This site posed the problem of covering exposed nonpolar side chains while satisfying the charged groups around them. The target, a PilT protein domain protein from Pseudomonadota, presented a largely helical surface on which tryptophan, methionine and isoleucine lay among acidic residues and an arginine. The binder was a 119-residue nanobody, numbered here sequentially along its chain, as is the target. All structures and effects on binding came from computation, and none was measured.

Target sequence: MLIICDTHILLFWADCRERLTITAQQAVEHGLTDGKLACAAISFWEIALLFRKNRLVLPAQHTSASYMDDIVMSLELQILSITPAIAALAESGIIPHDDPGDRLIAATAIAHQAPLITADKKLHSIPGLRCIW

Starting nanobody: QVQLVESGGGLVQAGGSLRLSCGASGTGIRVLVMGWYRQASGKQRELVASIFIYGGAYYADSVKGRFTISRDNAKNTVYLQMNSLKPEDTAVYYCKARIARDGRAYNYWGQGTQVTVSS

The two are predicted to dock like this:
Amino acid sequence: MLIICDTHILLFWADCRERLTITAQQAVEHGLTDGKLACAAISFWEIALLFRKNRLVLPAQHTSASYMDDIVMSLELQILSITPAIAALAESGIIPHDDPGDRLIAATAIAHQAPLITADKKLHSIPGLRCIW
Amino acid sequence: QVQLVESGGGLVQAGGSLRLSCGASGTGIRVLVMGWYRQASGKQRELVASIFIYGGAYYADSVKGRFTISRDNAKNTVYLQMNSLKPEDTAVYYCKARIARDGRAYNYWGQGTQVTVSS
Repeated sequence: MLIICDTHILLFWADCRERLTITAQQAVEHGLTDGKLACAAISFWEIALLFRKNRLVLPAQHTSASYMDDIVMSLELQILSITPAIAALAESGIIPHDDPGDRLIAATAIAHQAPLITADKKLHSIPGLRCIW
Repeated sequence: QVQLVESGGGLVQAGGSLRLSCGASGTGIRVLVMGWYRQASGKQRELVASIFIYGGAYYADSVKGRFTISRDNAKNTVYLQMNSLKPEDTAVYYCKARIARDGRAYNYWGQGTQVTVSS
């Protein structure tokens, strides 16, 4: 069905594809070919935060928004909103992760019954969440 | 209005090298992704390599370490350096570009260029 990319997968694809495993790279390319790539909307906030904290450097003549628009258009991403059900699931206690962004991403994947491409080993152990890495 | 112009194909002996190029032209375009697909006789078209406007590159397993994709953003041109060519690399190679214009993005294909690797 859909294949959901976590925040770091988007960044690795854009700039550092060598940081992706062979399995993750194949999942991205397969999902792109089928028009089934998606991300959770919270990932854009996380990327903007990384730029603000100087954890990432913007390409010349770009805002964080234009950088993210280029990624969305390039991957044909479906952007998955945070519904009340997803928000409630993220904070239900069944996703034991310290980072609220990662809880929202995991809850989005569970609610859509979609695999999540992620290197985060804590997410790999969550019941009901299929992870690709 | 948008045009892709491919060049660089031909006949080469096994172990040899070729360099393909593909230039995109048009007014007000932003070339987001450029890449190469190939189609051998009787087979489906497959992705060989692609490169994102900011430099992230993908390679099919069959070409990793032998092929290198690069782009010149000022010229909207992508290059595929193909080294250590094998007979199984024989195919028509198609440039594909995903190009943004007026807030929307579309896929464009080149006409294809033949690469033949003789043993």

In the starting model, nanobody CDR1 and CDR3 met the target around D70, M73 and E76, while CDR2 reached across W13, A14 and R17. Each mutant was made from, and compared with, the best design at that point, called the parent.

The predicted outcome of Y58F+R98P was a large loss of binding. In the parent, Y58 of CDR2 lay against target R17 and Q25. R98 of CDR3 formed a salt bridge with target E76, hydrogen-bonded to the M73 backbone and rested on S74. The mutant could not be placed reliably on the target. Phenylalanine removed only a hydroxyl, whereas proline removed the charge and restricted the backbone, but their effects were not separated.

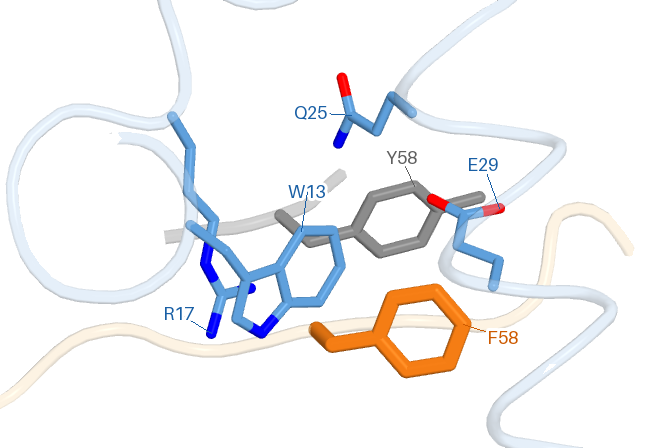
Y58F beside target W13, R17, Q25 and E29, with the old side chain in gray, the new one in orange and target residues in blue. These views use one predicted model apiece and draw its polar contacts as dashes; the description keeps to bonds found in a majority of the models.

L32M+R98S was predicted to destabilize the complex severely. L32 of CDR1 had packed against target D70 and M73, and no dependable bound model emerged for the mutant. Methionine remained nonpolar but was more flexible, and serine lacked both the reach and the charge to pair with E76 as arginine had. Either substitution could have contributed.

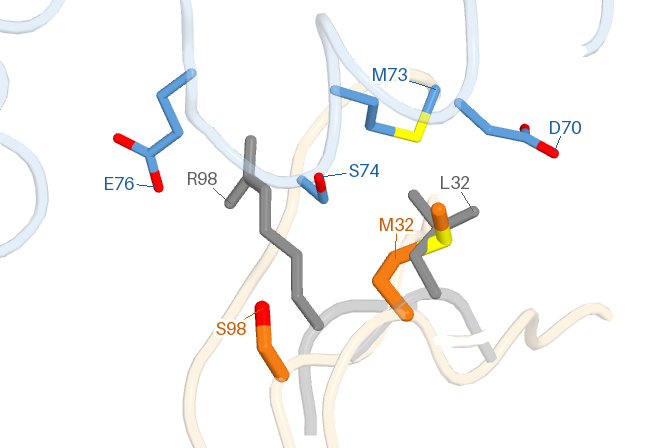
L32M+R98S with target D70, M73, S74 and E76.

For this binder, G56Y greatly hindered binding in the prediction. G56 of CDR2 had approached the target closely enough for a hydrogen bond between its backbone and that of A14. With tyrosine there, the binding orientation became uncertain, suggesting that so close an approach left no room for an aromatic ring.

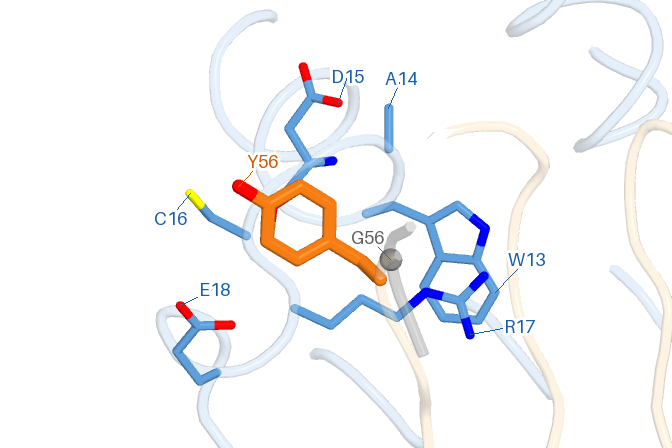
G56Y with target W13, A14, D15, C16, R17 and E18.

Versus the parent, R30T+Y58N was probably the weaker binder. R30 of CDR1 had formed a salt bridge with target D70, whereas T30 made no persistent contact. N58 still lay against target R17 but no longer covered Q25. Nanobody L32 gained packing on target S74, which apparently did not offset shortening two side chains and removing a charge.

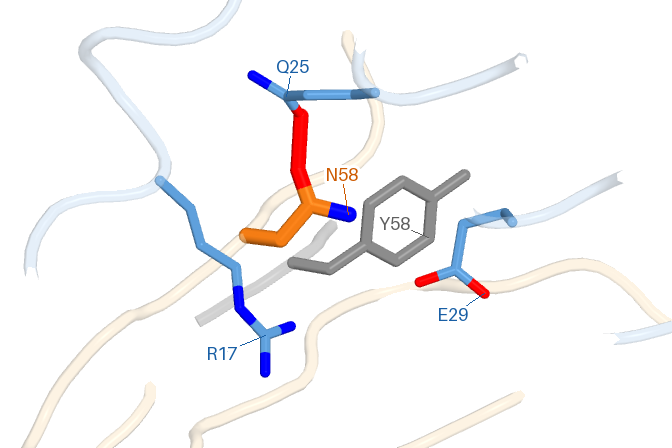
Y58N with target R17, Q25 and E29.

The computed outcome of L32F alone was a large loss of binding. The leucine had fitted against target D70 and M73, and the mutant yielded no trustworthy complex. Both side chains are hydrophobic, so the size or flat shape of the ring was the likelier difficulty.

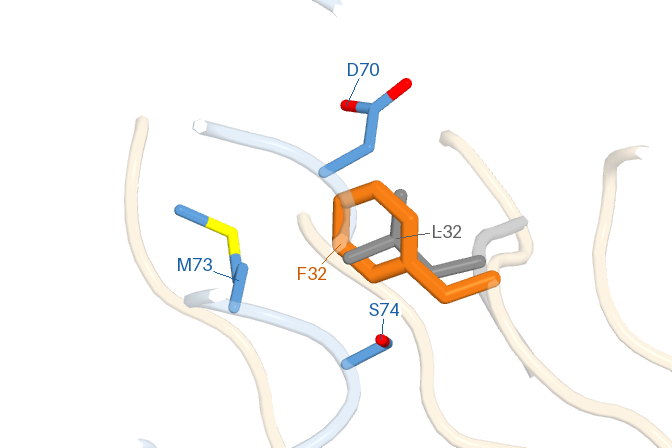
L32F with target D70, M73 and S74.

S50A strongly destabilized the modelled complex. S50 of CDR2 had hydrogen-bonded to target R17, and the alanine mutant had no well-defined bound position. Because only a hydroxyl was removed, the result suggested that this small polar contact with the arginine mattered considerably.

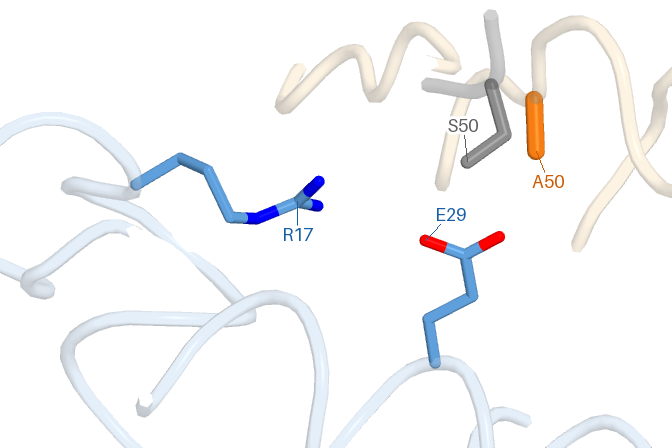
S50A with target R17 and E29.

N107I was expected to hinder binding greatly. N107 of CDR3 had only grazed target E76, yet the mutant could not be positioned with any certainty. So marginal a contact did not explain the size of the effect, although isoleucine would be a poor neighbour for a carboxylate and might also have altered the loop.

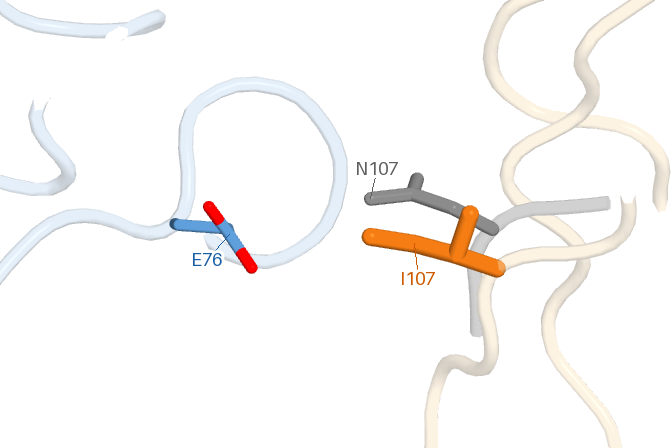
N107I with target E76.

Relative to the parent, Y58D+R98P was predicted to be much the weaker binder. No reliable complex was obtained. Aspartate might in principle have paired with target R17, but it gave up the ring that covered R17 and Q25 and brought a negative charge near E29. Proline again removed the salt bridge to E76, so the aspartate could not be judged by itself.

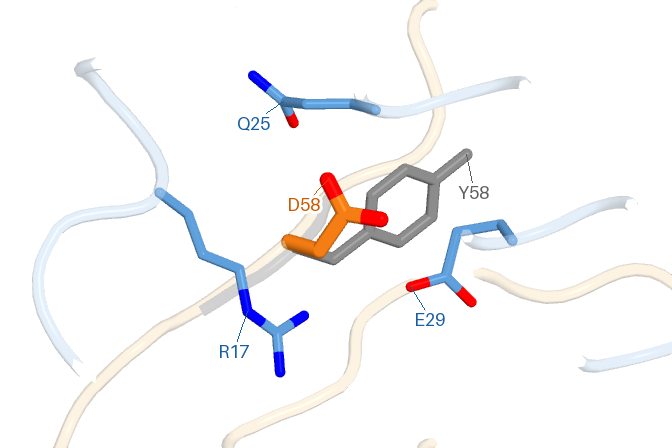
Y58D, with the mutant laid onto the parent's pose, beside target R17, Q25 and E29.

The modelled outcome of L32F+Y58F was a large loss of binding. The substitutions altered the packing on target D70 and M73 and on R17 and Q25, respectively, and left no convincing bound arrangement. L32F had done as much alone, so the result said little about the hydroxyl of Y58.

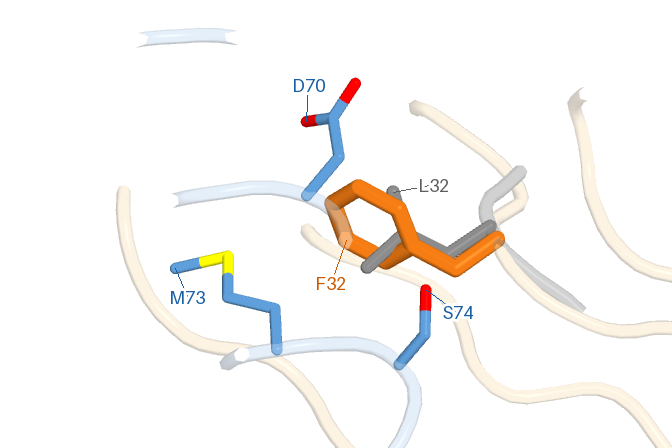
L32F, from L32F+Y58F, with target D70, M73 and S74.

L32F+A57G destabilized the predicted complex. Here a bound model was obtained, with F32 against target D70, M73 and S74. Position 57 of CDR2 remained peripheral, brushing target R17 as alanine and both R17 and E18 as glycine. However, nanobody G56 lost its backbone hydrogen bond to A14, and A100 lost its packing on M73. The ring may have been accommodated at the expense of other contacts, though these did not explain why the pair fared less poorly than L32F alone.

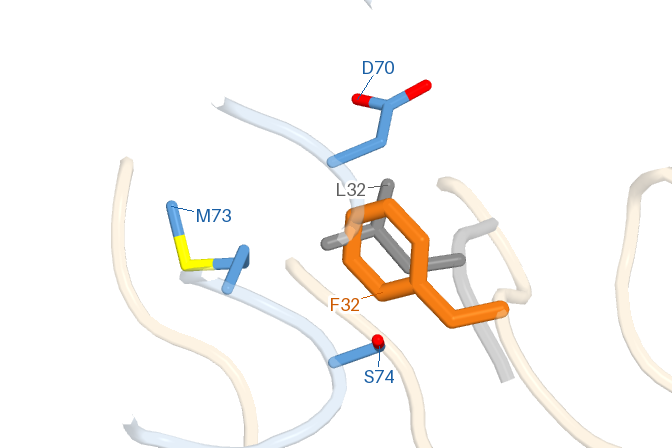
L32F, from L32F+A57G, with target D70, M73 and S74.

For this binder, G56S was predicted to help binding. In place of glycine's backbone hydrogen bond to target A14, serine bonded to the backbones of W13 and R17 and packed against D15. Nanobody L32 also gained contact with target S74. A position that had not accepted tyrosine thus appeared to have space for a small hydroxyl-bearing side chain able to engage exposed main chain. G56S became the parent.

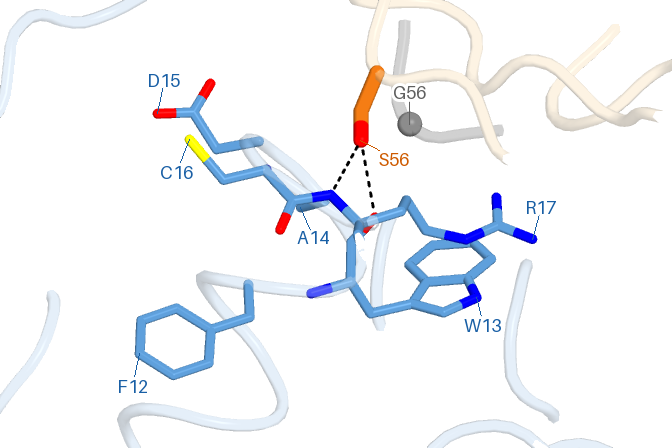
G56S with target F12, W13, A14, D15, C16 and R17.

Versus this new parent, R30Y+S50I was probably a far weaker binder. R30 had hydrogen-bonded to target H62 besides pairing with D70, and S50 had retained its bond to R17. The mutant had no credible placement. Tyrosine could not supply the salt bridge, nor isoleucine the hydroxyl, in keeping with earlier losses involving both positions.

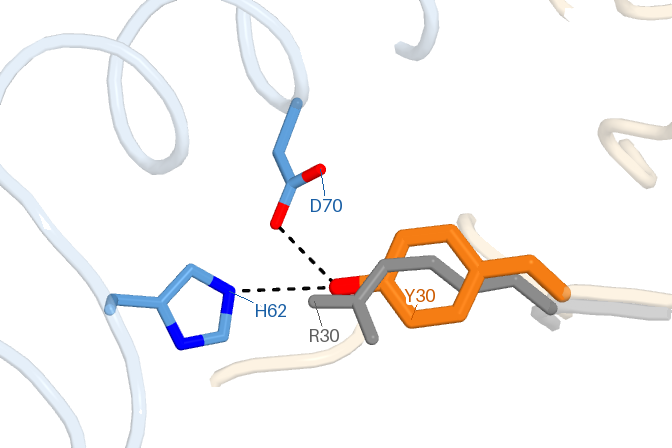
R30Y with target H62 and D70.

The predicted outcome of R98G was a large loss of binding. Glycine removed the side chain that had engaged target M73, S74 and E76, and the complex could no longer be modelled with confidence. This substitution isolated position 98 and suggested that losing the arginine could have sufficed to account for the earlier proline and serine results.

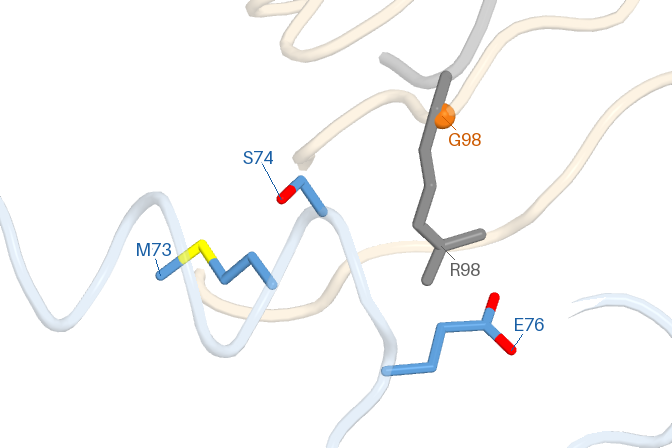
R98G with target M73, S74 and E76.

S50T+F52Y stabilized the computed complex. T50 preserved the hydrogen bond to target R17. F52 of CDR2 had packed against target W13, A14, D70, I71 and S74; Y52 kept the packing on W13, A14 and S74 and hydrogen-bonded to the I71 backbone. Nanobody S56 exchanged its bond to the R17 backbone for one to that of A14. The added tyrosine hydroxyl offered a plausible explanation, but neither substitution was tested alone. Both were carried forward with G56S.

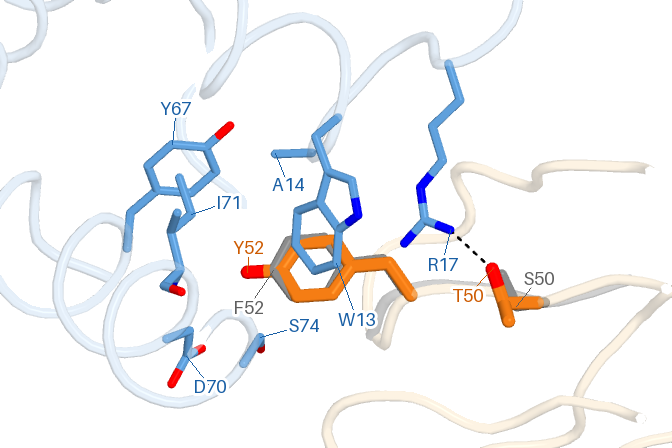
S50T+F52Y with target W13, A14, R17, Y67, D70, I71 and S74.

Y52V+Y58L greatly hindered predicted binding. V52 touched only target W13, giving up A14, S74 and the bond to I71, while L58 scarcely reached R17, Q25 and E29. Elsewhere, nanobody L47 lost its packing on E29, Y54 its packing on H62, and S56 its bond to the W13 backbone. New hydrogen bonds from the backbones of T50 and S56 to R17 did not compensate. The smaller aliphatic side chains seemed unable to span the surface that the two rings had covered.

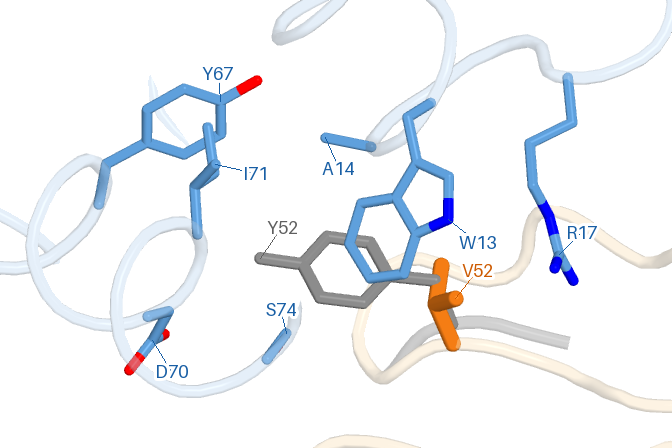
Y52V with target W13, A14, R17, Y67, D70, I71 and S74.

The best design overall was S50T+F52Y+G56S, with all three substitutions in CDR2. It was predicted to bind far better than the starting nanobody, and its interface was modelled with moderate confidence.

Final nanobody: QVQLVESGGGLVQAGGSLRLSCGASGTGIRVLVMGWYRQASGKQRELVATIYIYGSAYYADSVKGRFTISRDNAKNTVYLQMNSLKPEDTAVYYCKARIARDGRAYNYWGQGTQVTVSS

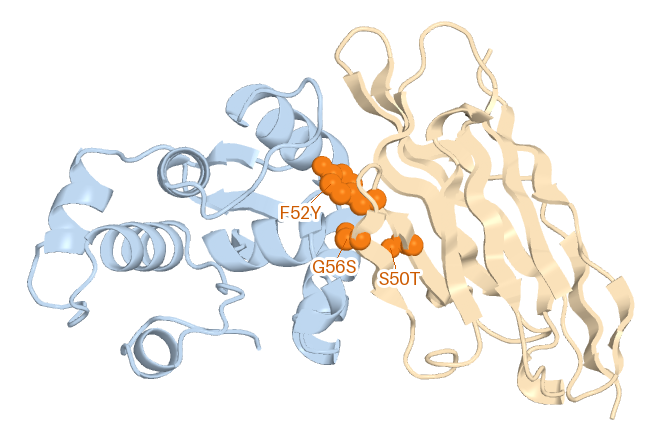
The whole final complex, with the target in pale blue, the binder in pale orange and the side chains differing from the start as orange spheres.

The predictions favored a binder with arginines at 98 and 30, facing target E76 and D70, and small hydroxyl-bearing residues at 50 and 56, facing R17 and the W13–A14 backbone. They favored tyrosines at 52, covering W13 and bonding to the I71 backbone, and at 58, over R17 and Q25, although the evidence for both and for R30 came from paired substitutions. Leucine was preferred at 32 against M73, and asparagine at 107, which bonded to E76 in the final model. Y54, never varied, packed on target P59 and Y67 and bonded to H62 and D70. The changes to avoid, by these predictions, were removing either arginine or the hydroxyl at 50, placing a ring at 32 or 56, shrinking the aromatics at 52 and 58, and introducing isoleucine at 107.